# Reading a Binder Interface Around Trp69

## The site and the starting design

The residue to find first is Trp69 of the target, a broad aromatic side chain on a helix. Around it lie other greasy residues, among them Phe68, Leu72, Leu78, Leu81 and Ile82. Charged residues ring this patch: Glu73, Glu79, Glu85 and Arg86 on helices, and Arg133 in a loop. A binder here has to cover grease and answer charge at the same time.

The target is a DUF1788 domain-containing protein from Actinomycetota; the sequence may be a single domain of it.

Target sequence: MPLPEALLGIGDRIVEHFDQGGSPPFQLYVYDPSAEWEVRREFAELRLWLGAANRQVNVAAISLARLFWAALEEAGWLESLIEAERAADGDPVALSEVYDAVGEVLRDEPTLPDRVRAELLDVDDRTAVFLYRAGALYPAYRTSSLLDDLRSDLRLPVTLLYPGRVVGDFGLSFMRRCEPAYGYRARIVSRGGDE

The starting binder was a small helical protein of 86 residues.

Starting binder sequence: MDKEKLEKIYKKVEEEYEKTKNPEYKRALELMLKALKRMLTGDNKEDEEGFAYSEAFLFFLARAYLKKHGLEFDKPSKKLLKELEE

Its helix 3 lay over the greasy patch, with Phe60 against target Trp69, Leu72, Glu73 and Leu78. Helix 2 offered Glu24 to Arg86 and Arg27 to Glu85, both as salt bridges. All the structures and all the outcomes below came from computation, not from experiment.

Each mutant was built on the best design so far, called the reference.

## The outer loops and the end of the chain

The first mutant was Phe51Tyr + Glu83Tyr. Phe51, in the loop before helix 3, only grazed target Arg177, and Glu83, on helix 4, had no steady contact. With both mutations in place, the binder plausibly bound the target about the same, and the reference stayed as it was. Tyr51 now hydrogen-bonded to target Glu85 and packed on Glu85 and Leu95, while the backbone at Tyr83 hydrogen-bonded to Arg40. These additions were probably too peripheral to matter much.

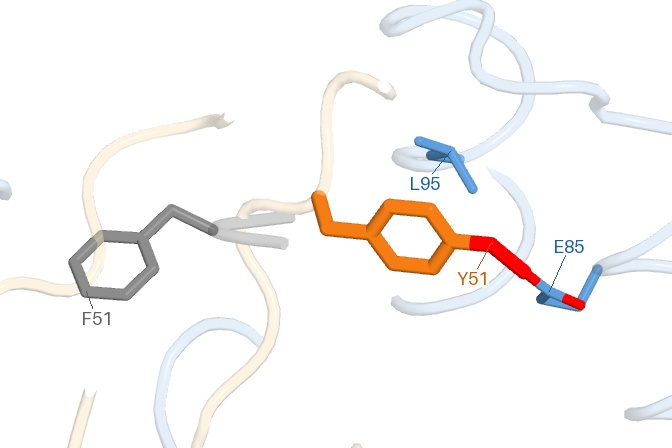
Phe51Tyr near target Glu85 and Leu95, with the old side chain in gray, the new one in orange and the target's residues in blue. Throughout, dashed lines are the polar contacts of just the one model drawn; the text counts only contacts that most of the models share.

Next came His69Phe + Glu86Ser. Binder His69, on helix 3, sat at the margin near target Arg86. Glu86, the last residue of the chain, made a backbone hydrogen bond to target Tyr132. As a result of the two mutations, predicted affinity held, and the reference was kept. Phe69 stayed marginal, and Ser86 came only loosely near Ser63 and Tyr132. Elsewhere, Phe51 now packed on target Glu85. The old hydrogen bond ran through the backbone, so the Glu86 side chain was probably not essential to it.

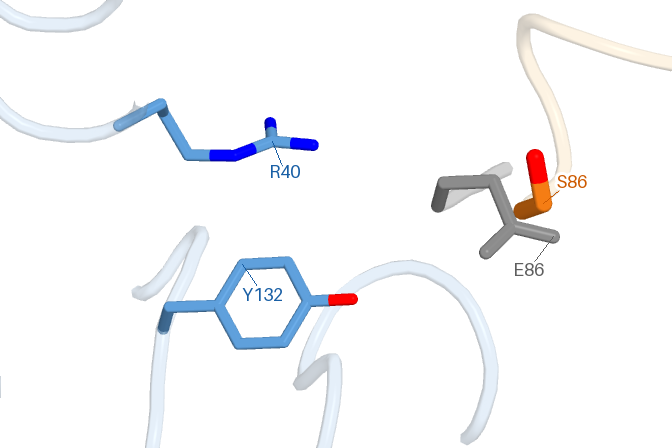
Glu86Ser at the end of the binder chain, with target Arg40 and Tyr132.

The third mutant, Leu31Tyr + Asp47Tyr, changed helix 2 and the loop after it. Neither old residue had a steady contact with the target. Against the reference, this pair likely tied on binding, so nothing was carried forward. Yet the contacts had grown: Tyr31 hydrogen-bonded to target Glu85, and Tyr47 packed on Tyr138, Met175 and Arg177, with a backbone hydrogen bond to Arg177. Binder Arg27 now sat close to target Arg86, a clash of like charges that may have offset part of the gain.

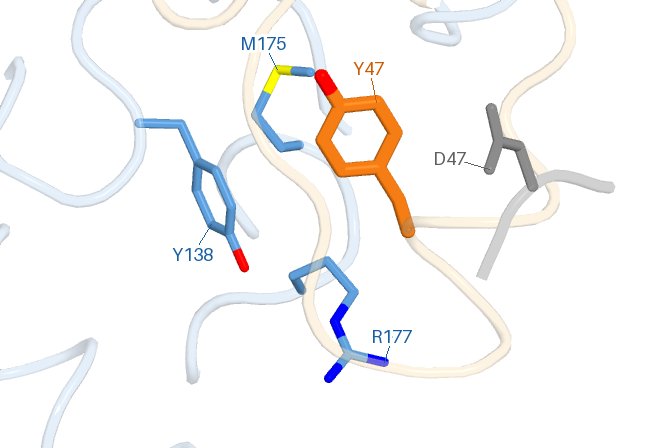
Asp47Tyr beside target Tyr138, Met175 and Arg177, with the old binder laid onto the new pose.

## Phe60 and the greasy patch

Phe60Ala + Leu84Glu reached the center of the interface. Phe60 packed on target Trp69, Leu72, Glu73 and Leu78, and Leu84, on helix 4, made a backbone hydrogen bond to Arg133. Here is the call for this pair: predicted binding was far down, and the reference stood. The model gave no trustworthy placement for the mutant, so new contacts cannot be read. A likely factor is size, since alanine covers far less greasy surface than phenylalanine, though Leu84Glu may share the blame.

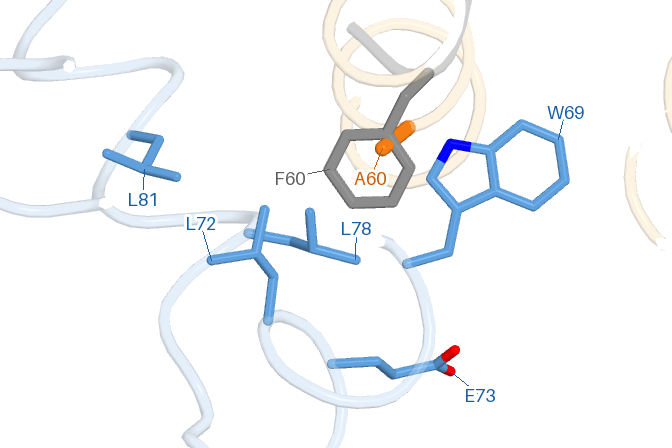
Phe60Ala facing target Trp69, Leu72, Glu73, Leu78 and Leu81.

Thr41Asn + Glu83Trp followed. Thr41, near the end of helix 2, only brushed target Ser34, and Glu83 had no steady contact. With these mutations, the binder plausibly bound the target far worse, and the reference did not change. Again no reliable pose emerged. The old contacts do not explain so large a drop, particularly as a tyrosine at position 83 had come through in an earlier pair without a predicted loss.

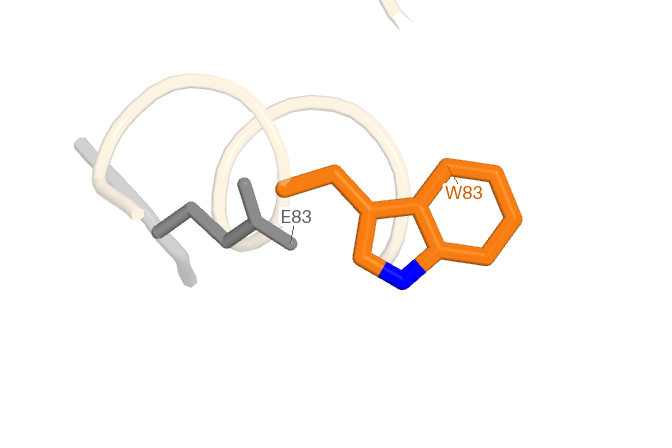
Glu83Trp on helix 4, laid onto the earlier design's pose, with no target residue close enough to be drawn.

The next mutant, Leu36Ala + Glu85Leu, paired a helix 2 residue that had no steady target contact with a helix 4 residue that packed on target Trp69. As a result, predicted affinity held, and the reference stayed in place. Leu85 still packed on Trp69 and added a backbone hydrogen bond to Ser63. Binder Glu83 gained a salt bridge with Arg40, but binder Glu55 lost its own with Arg133. One ion pair gained for one lost may be why the balance hardly moved.

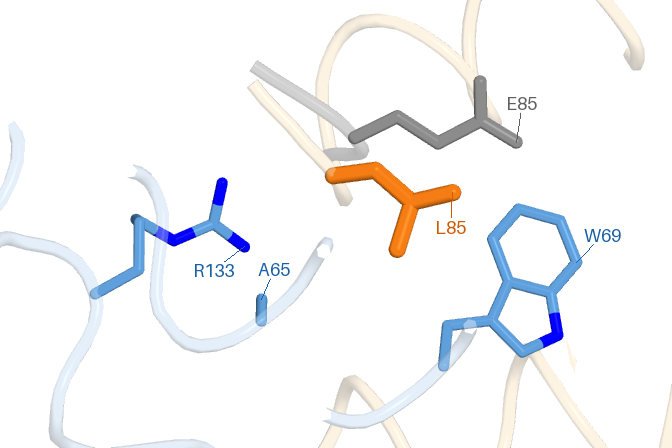
Glu85Leu beside target Ala65, Trp69 and Arg133.

Then Gly42Ile + Ser54Lys + Phe60Val were tried together. Gly42 lightly touched target Pro33 and Ser34, Ser54 packed on Ala136, and Phe60 held its place on the greasy patch. Against the reference, the triple mutant likely lost on binding by a wide margin and was set aside. Its pose was too uncertain to interpret. Valine is smaller than phenylalanine and has no aromatic ring, which may have cost cover over Trp69, but three mutations at once leave the cause open.

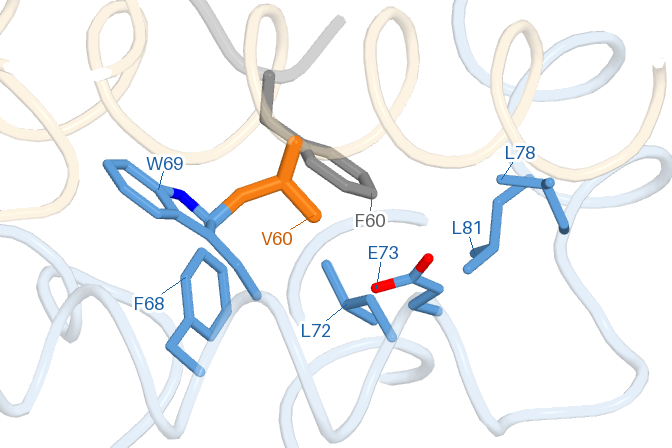
Phe60Val, from the triple mutant, near target Phe68, Trp69, Leu72, Glu73, Leu78 and Leu81.

Leu31Asn + Phe60Val tested the same valine with a different partner. Leu31 had no steady target contact, whereas Phe60 had its usual four. Here is the call for this pair: predicted binding was down, and the reference remained. No dependable pose was available here either. The lost bulk at position 60 is again a reasonable suspect, but Leu31Asn was not tested separately.

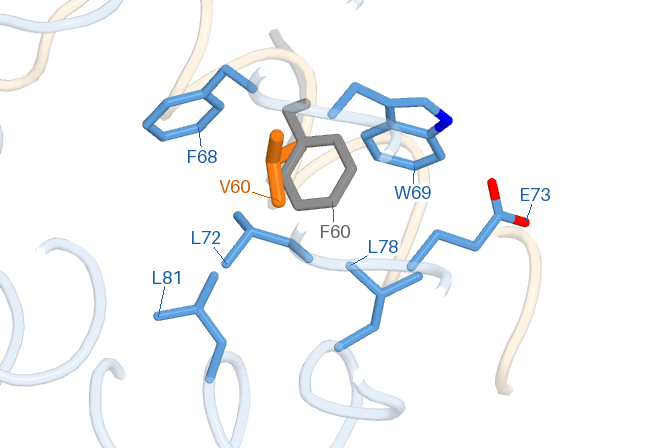
Phe60Val, here paired with Leu31Asn, near target Phe68, Trp69, Leu72, Glu73, Leu78 and Leu81.

Phe60Trp + Arg63Glu went the other way in size at position 60. One helical turn on, Arg63 formed a salt bridge with target Glu73. With both mutations, the binder plausibly bound the target worse, and the reference was retained. The new contacts could not be placed with confidence. Glu63 would have brought a negative charge toward the negative Glu73, which may have hurt; the effect of Trp60 cannot be separated from it.

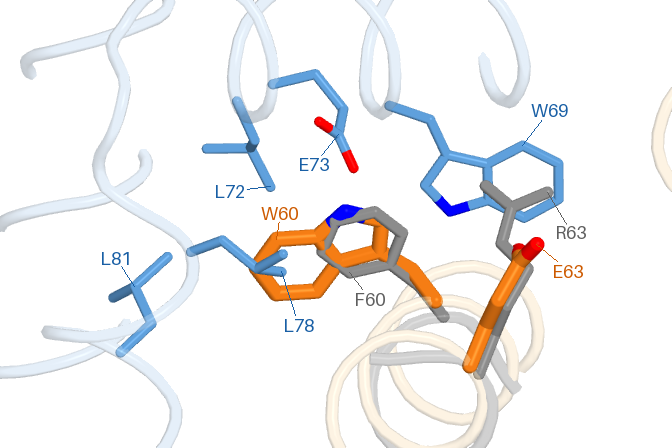
Phe60Trp and Arg63Glu near target Trp69, Leu72, Glu73, Leu78 and Leu81.

## Position 85 and the neighboring strand

Tyr53Gly + Glu72Lys + Glu85Leu combined three regions. Tyr53, in the loop before helix 3, packed on target Glu85, Leu95, Val98 and Tyr99. Binder Glu72 touched nothing steadily, and binder Glu85 packed on Trp69. As a result of the three mutations, predicted affinity increased, and all three were carried into a new reference. Gly53 kept only a backbone hydrogen bond to Tyr99, and Lys72 still had no steady contact. Leu85 packed on Arg66 and Trp69, with backbone hydrogen bonds to Ser63 and Arg66. Elsewhere, binder Asp43 formed a salt bridge with Arg177, and Lys3 packed on Trp37. Leucine is a natural partner for the greasy face of Trp69, but the gain belongs to the set.

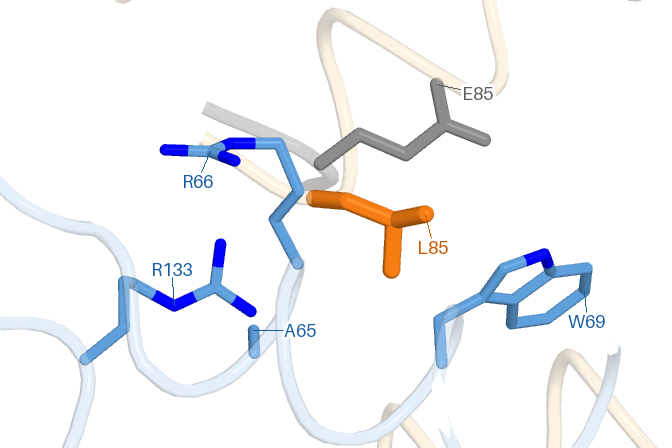
Glu85Leu near target Ala65, Arg66, Trp69 and Arg133.

Glu55Val + Leu85Lys was tried on this new reference. Glu55, at the start of helix 3, held a salt bridge with target Arg133, and Leu85 had the contacts just described. Against the reference, the pair likely lost on binding by a large margin and was dropped. The model settled on no clear pose. One mutation removed a negative charge near Arg133 and the other added a positive charge near Arg66, so poorer charge matching is a plausible reason.

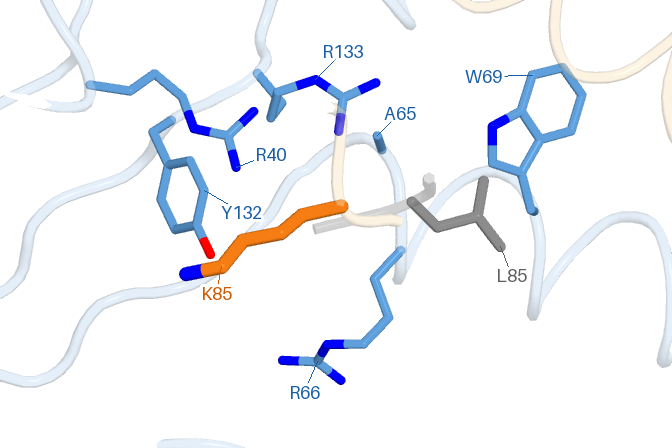
Leu85Lys near target Arg40, Ala65, Arg66, Trp69, Tyr132 and Arg133.

## The Trp37 edge and the middle of helix 3

Met1Tyr + Lys3Val altered the start of the chain, where both old residues packed on target Trp37. Here is the call: predicted binding was down, and the reference was kept. Tyr1 still packed on Trp37, but Val3 had no steady contact. Binder Leu6 and Met39 also lost contacts with Trp37, and the salt bridge from Asp43 to Arg177 disappeared. Binder Lys67, however, gained a salt bridge with Glu73. With changes in both directions, the contacts do not settle the cause.

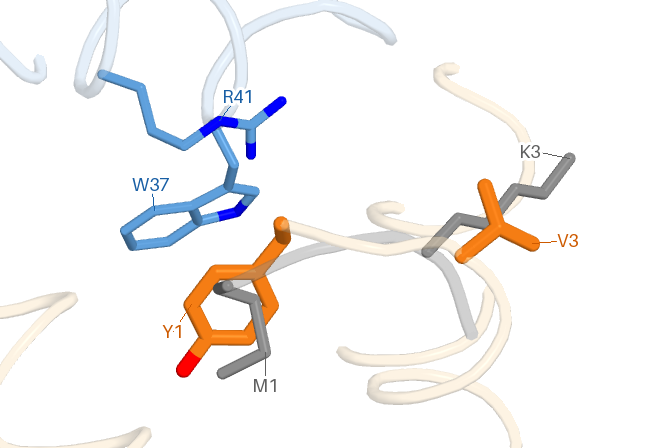
Met1Tyr and Lys3Val near target Trp37 and Arg41, with the old binder laid onto the new pose.

Ala64Trp + Leu81Ile came next. Ala64, on helix 3, packed on target Leu78 and Ile82, and binder Leu81, on helix 4, packed on Trp69. With these mutations, the binder plausibly bound the target worse, and neither was adopted. Trp64 touched the same two residues as the alanine had, while Ile81 lost its steady contact. Binder Tyr65 also lost its hydrogen bond to target Glu85, and Ala52 lost its backbone hydrogen bond to Tyr99. The much larger tryptophan may have crowded its neighbors.

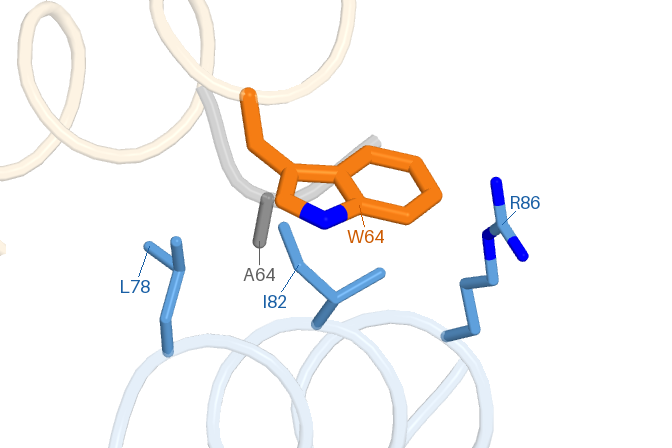
Ala64Trp near target Leu78, Ile82 and Arg86.

Asn44Asp + Phe60Tyr returned to the central position. Asn44, in the loop after helix 2, packed on target Tyr138; in this reference, Phe60 packed on Trp69, Leu72, Glu73, Trp77, Leu78 and Leu81. As a result of the pair, predicted affinity decreased sharply, and the reference was unchanged. Tyr60 kept most of those contacts and added Phe68, but lost Glu73 and Trp77. Asp44 made a backbone hydrogen bond to Arg177. Tyrosine's added hydroxyl may sit poorly among so many greasy side chains, though Asn44Asp could also have contributed.

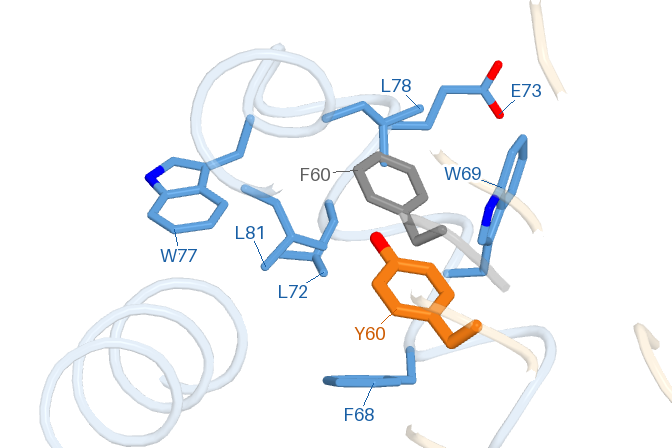
Phe60Tyr near target Phe68, Trp69, Leu72, Glu73, Trp77, Leu78 and Leu81.

## The charged rim and the loop before helix 3

Arg63Gln + Lys68Val changed two positive residues on helix 3. Arg63 packed on target Trp69 and formed a salt bridge with Glu73. Lys68 packed on Ile82 but sat near the like-charged Arg86. Against the reference, the pair likely won on binding, and both mutations went into the new reference. Gln63 kept Trp69 but gave up the salt bridge, while Val68 packed on Leu78, Glu79 and Ile82. Lys3, Leu6 and Met39 lost contacts with Trp37, so that edge was apparently not decisive here. Removing a positive charge near Arg86 may have helped.

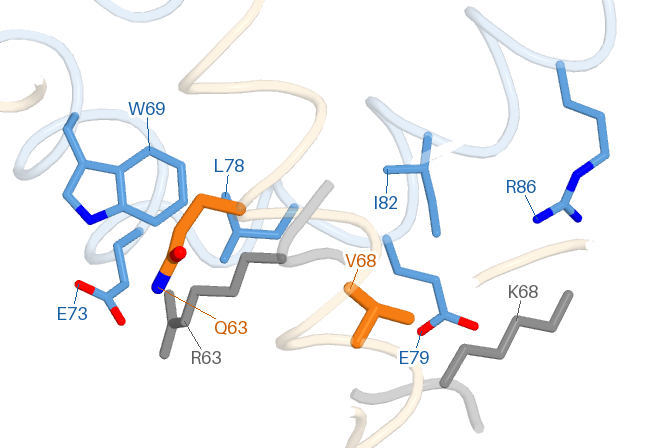
Arg63Gln and Lys68Val near target Trp69, Glu73, Leu78, Glu79, Ile82 and Arg86.

Ala52Gln + Glu86Ser was built on that reference. Ala52 made a backbone hydrogen bond to target Tyr99 and packed on Tyr138; Glu86 made a backbone hydrogen bond to Ser63. Here is the call for this pair: predicted binding was up, and both mutations were carried forward. Gln52 kept the backbone bond, added a hydrogen bond to Tyr138, and packed on Tyr99, Tyr138 and Pro139. Ser86 kept its backbone bond to Ser63. Glutamine's longer, polar side chain plausibly explains the added reach, though the two mutations were not separated.

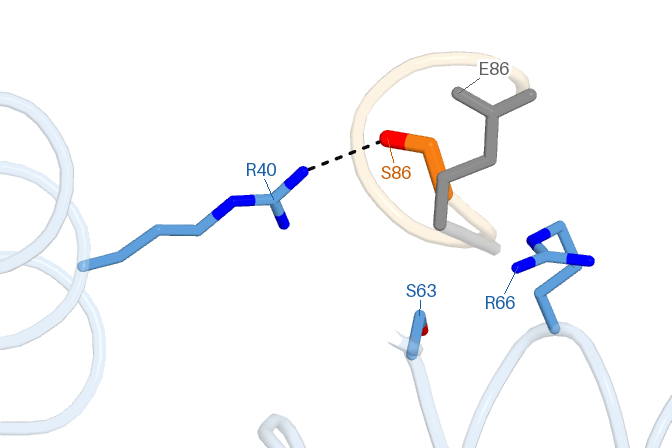
Glu86Ser near target Arg40, Ser63 and Arg66.

## The finished interface

That last mutant was the best design overall, predicted to bind far better than the starting binder. It carried Ala52Gln, Tyr53Gly, Arg63Gln, Lys68Val, Glu72Lys, Glu85Leu and Glu86Ser.

Final binder sequence: MDKEKLEKIYKKVEEEYEKTKNPEYKRALELMLKALKRMLTGDNKEDEEGFQGSEAFLFFLAQAYLKVHGLKFDKPSKKLLKELLS

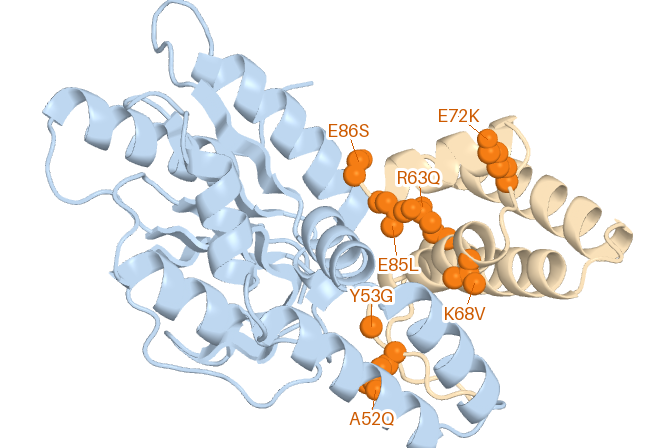
The whole final complex, with the target in pale blue, the binder in pale orange and the side chains that differ from the start as orange spheres.

## What this target wants from a binder

The predictions favor a large, purely greasy aromatic at binder position 60, over Trp69 and Phe68. Alanine, valine, tryptophan and tyrosine all came out worse there, although always alongside other mutations. Around it, small Ala64 and greasy Val68 suited the surface formed by Leu78 and Ile82.

Charge should be matched at the rim. Glu24 faced Arg86, Arg27 faced Glu85, Glu55 faced Arg133 and, in the final design, Lys67 faced Glu73. At position 63, neutral glutamine was in a winning pair and glutamate in a losing one, which suggests keeping negative charge away from Glu73. At position 85, leucine appeared in one tie and one gain, and lysine in a large loss, so a greasy residue looks safer than a positive one.

In the loop, Gln52 is favored for reaching Tyr99, Tyr138 and Pro139, while glycine at 53 was tolerated within a winning set. At the chain's end, serine at 86 was in one tie and one gain, so a charged side chain seems unnecessary there. Finally, new contacts alone did not ensure a better prediction: Tyr47 gained several, and its mutant only tied.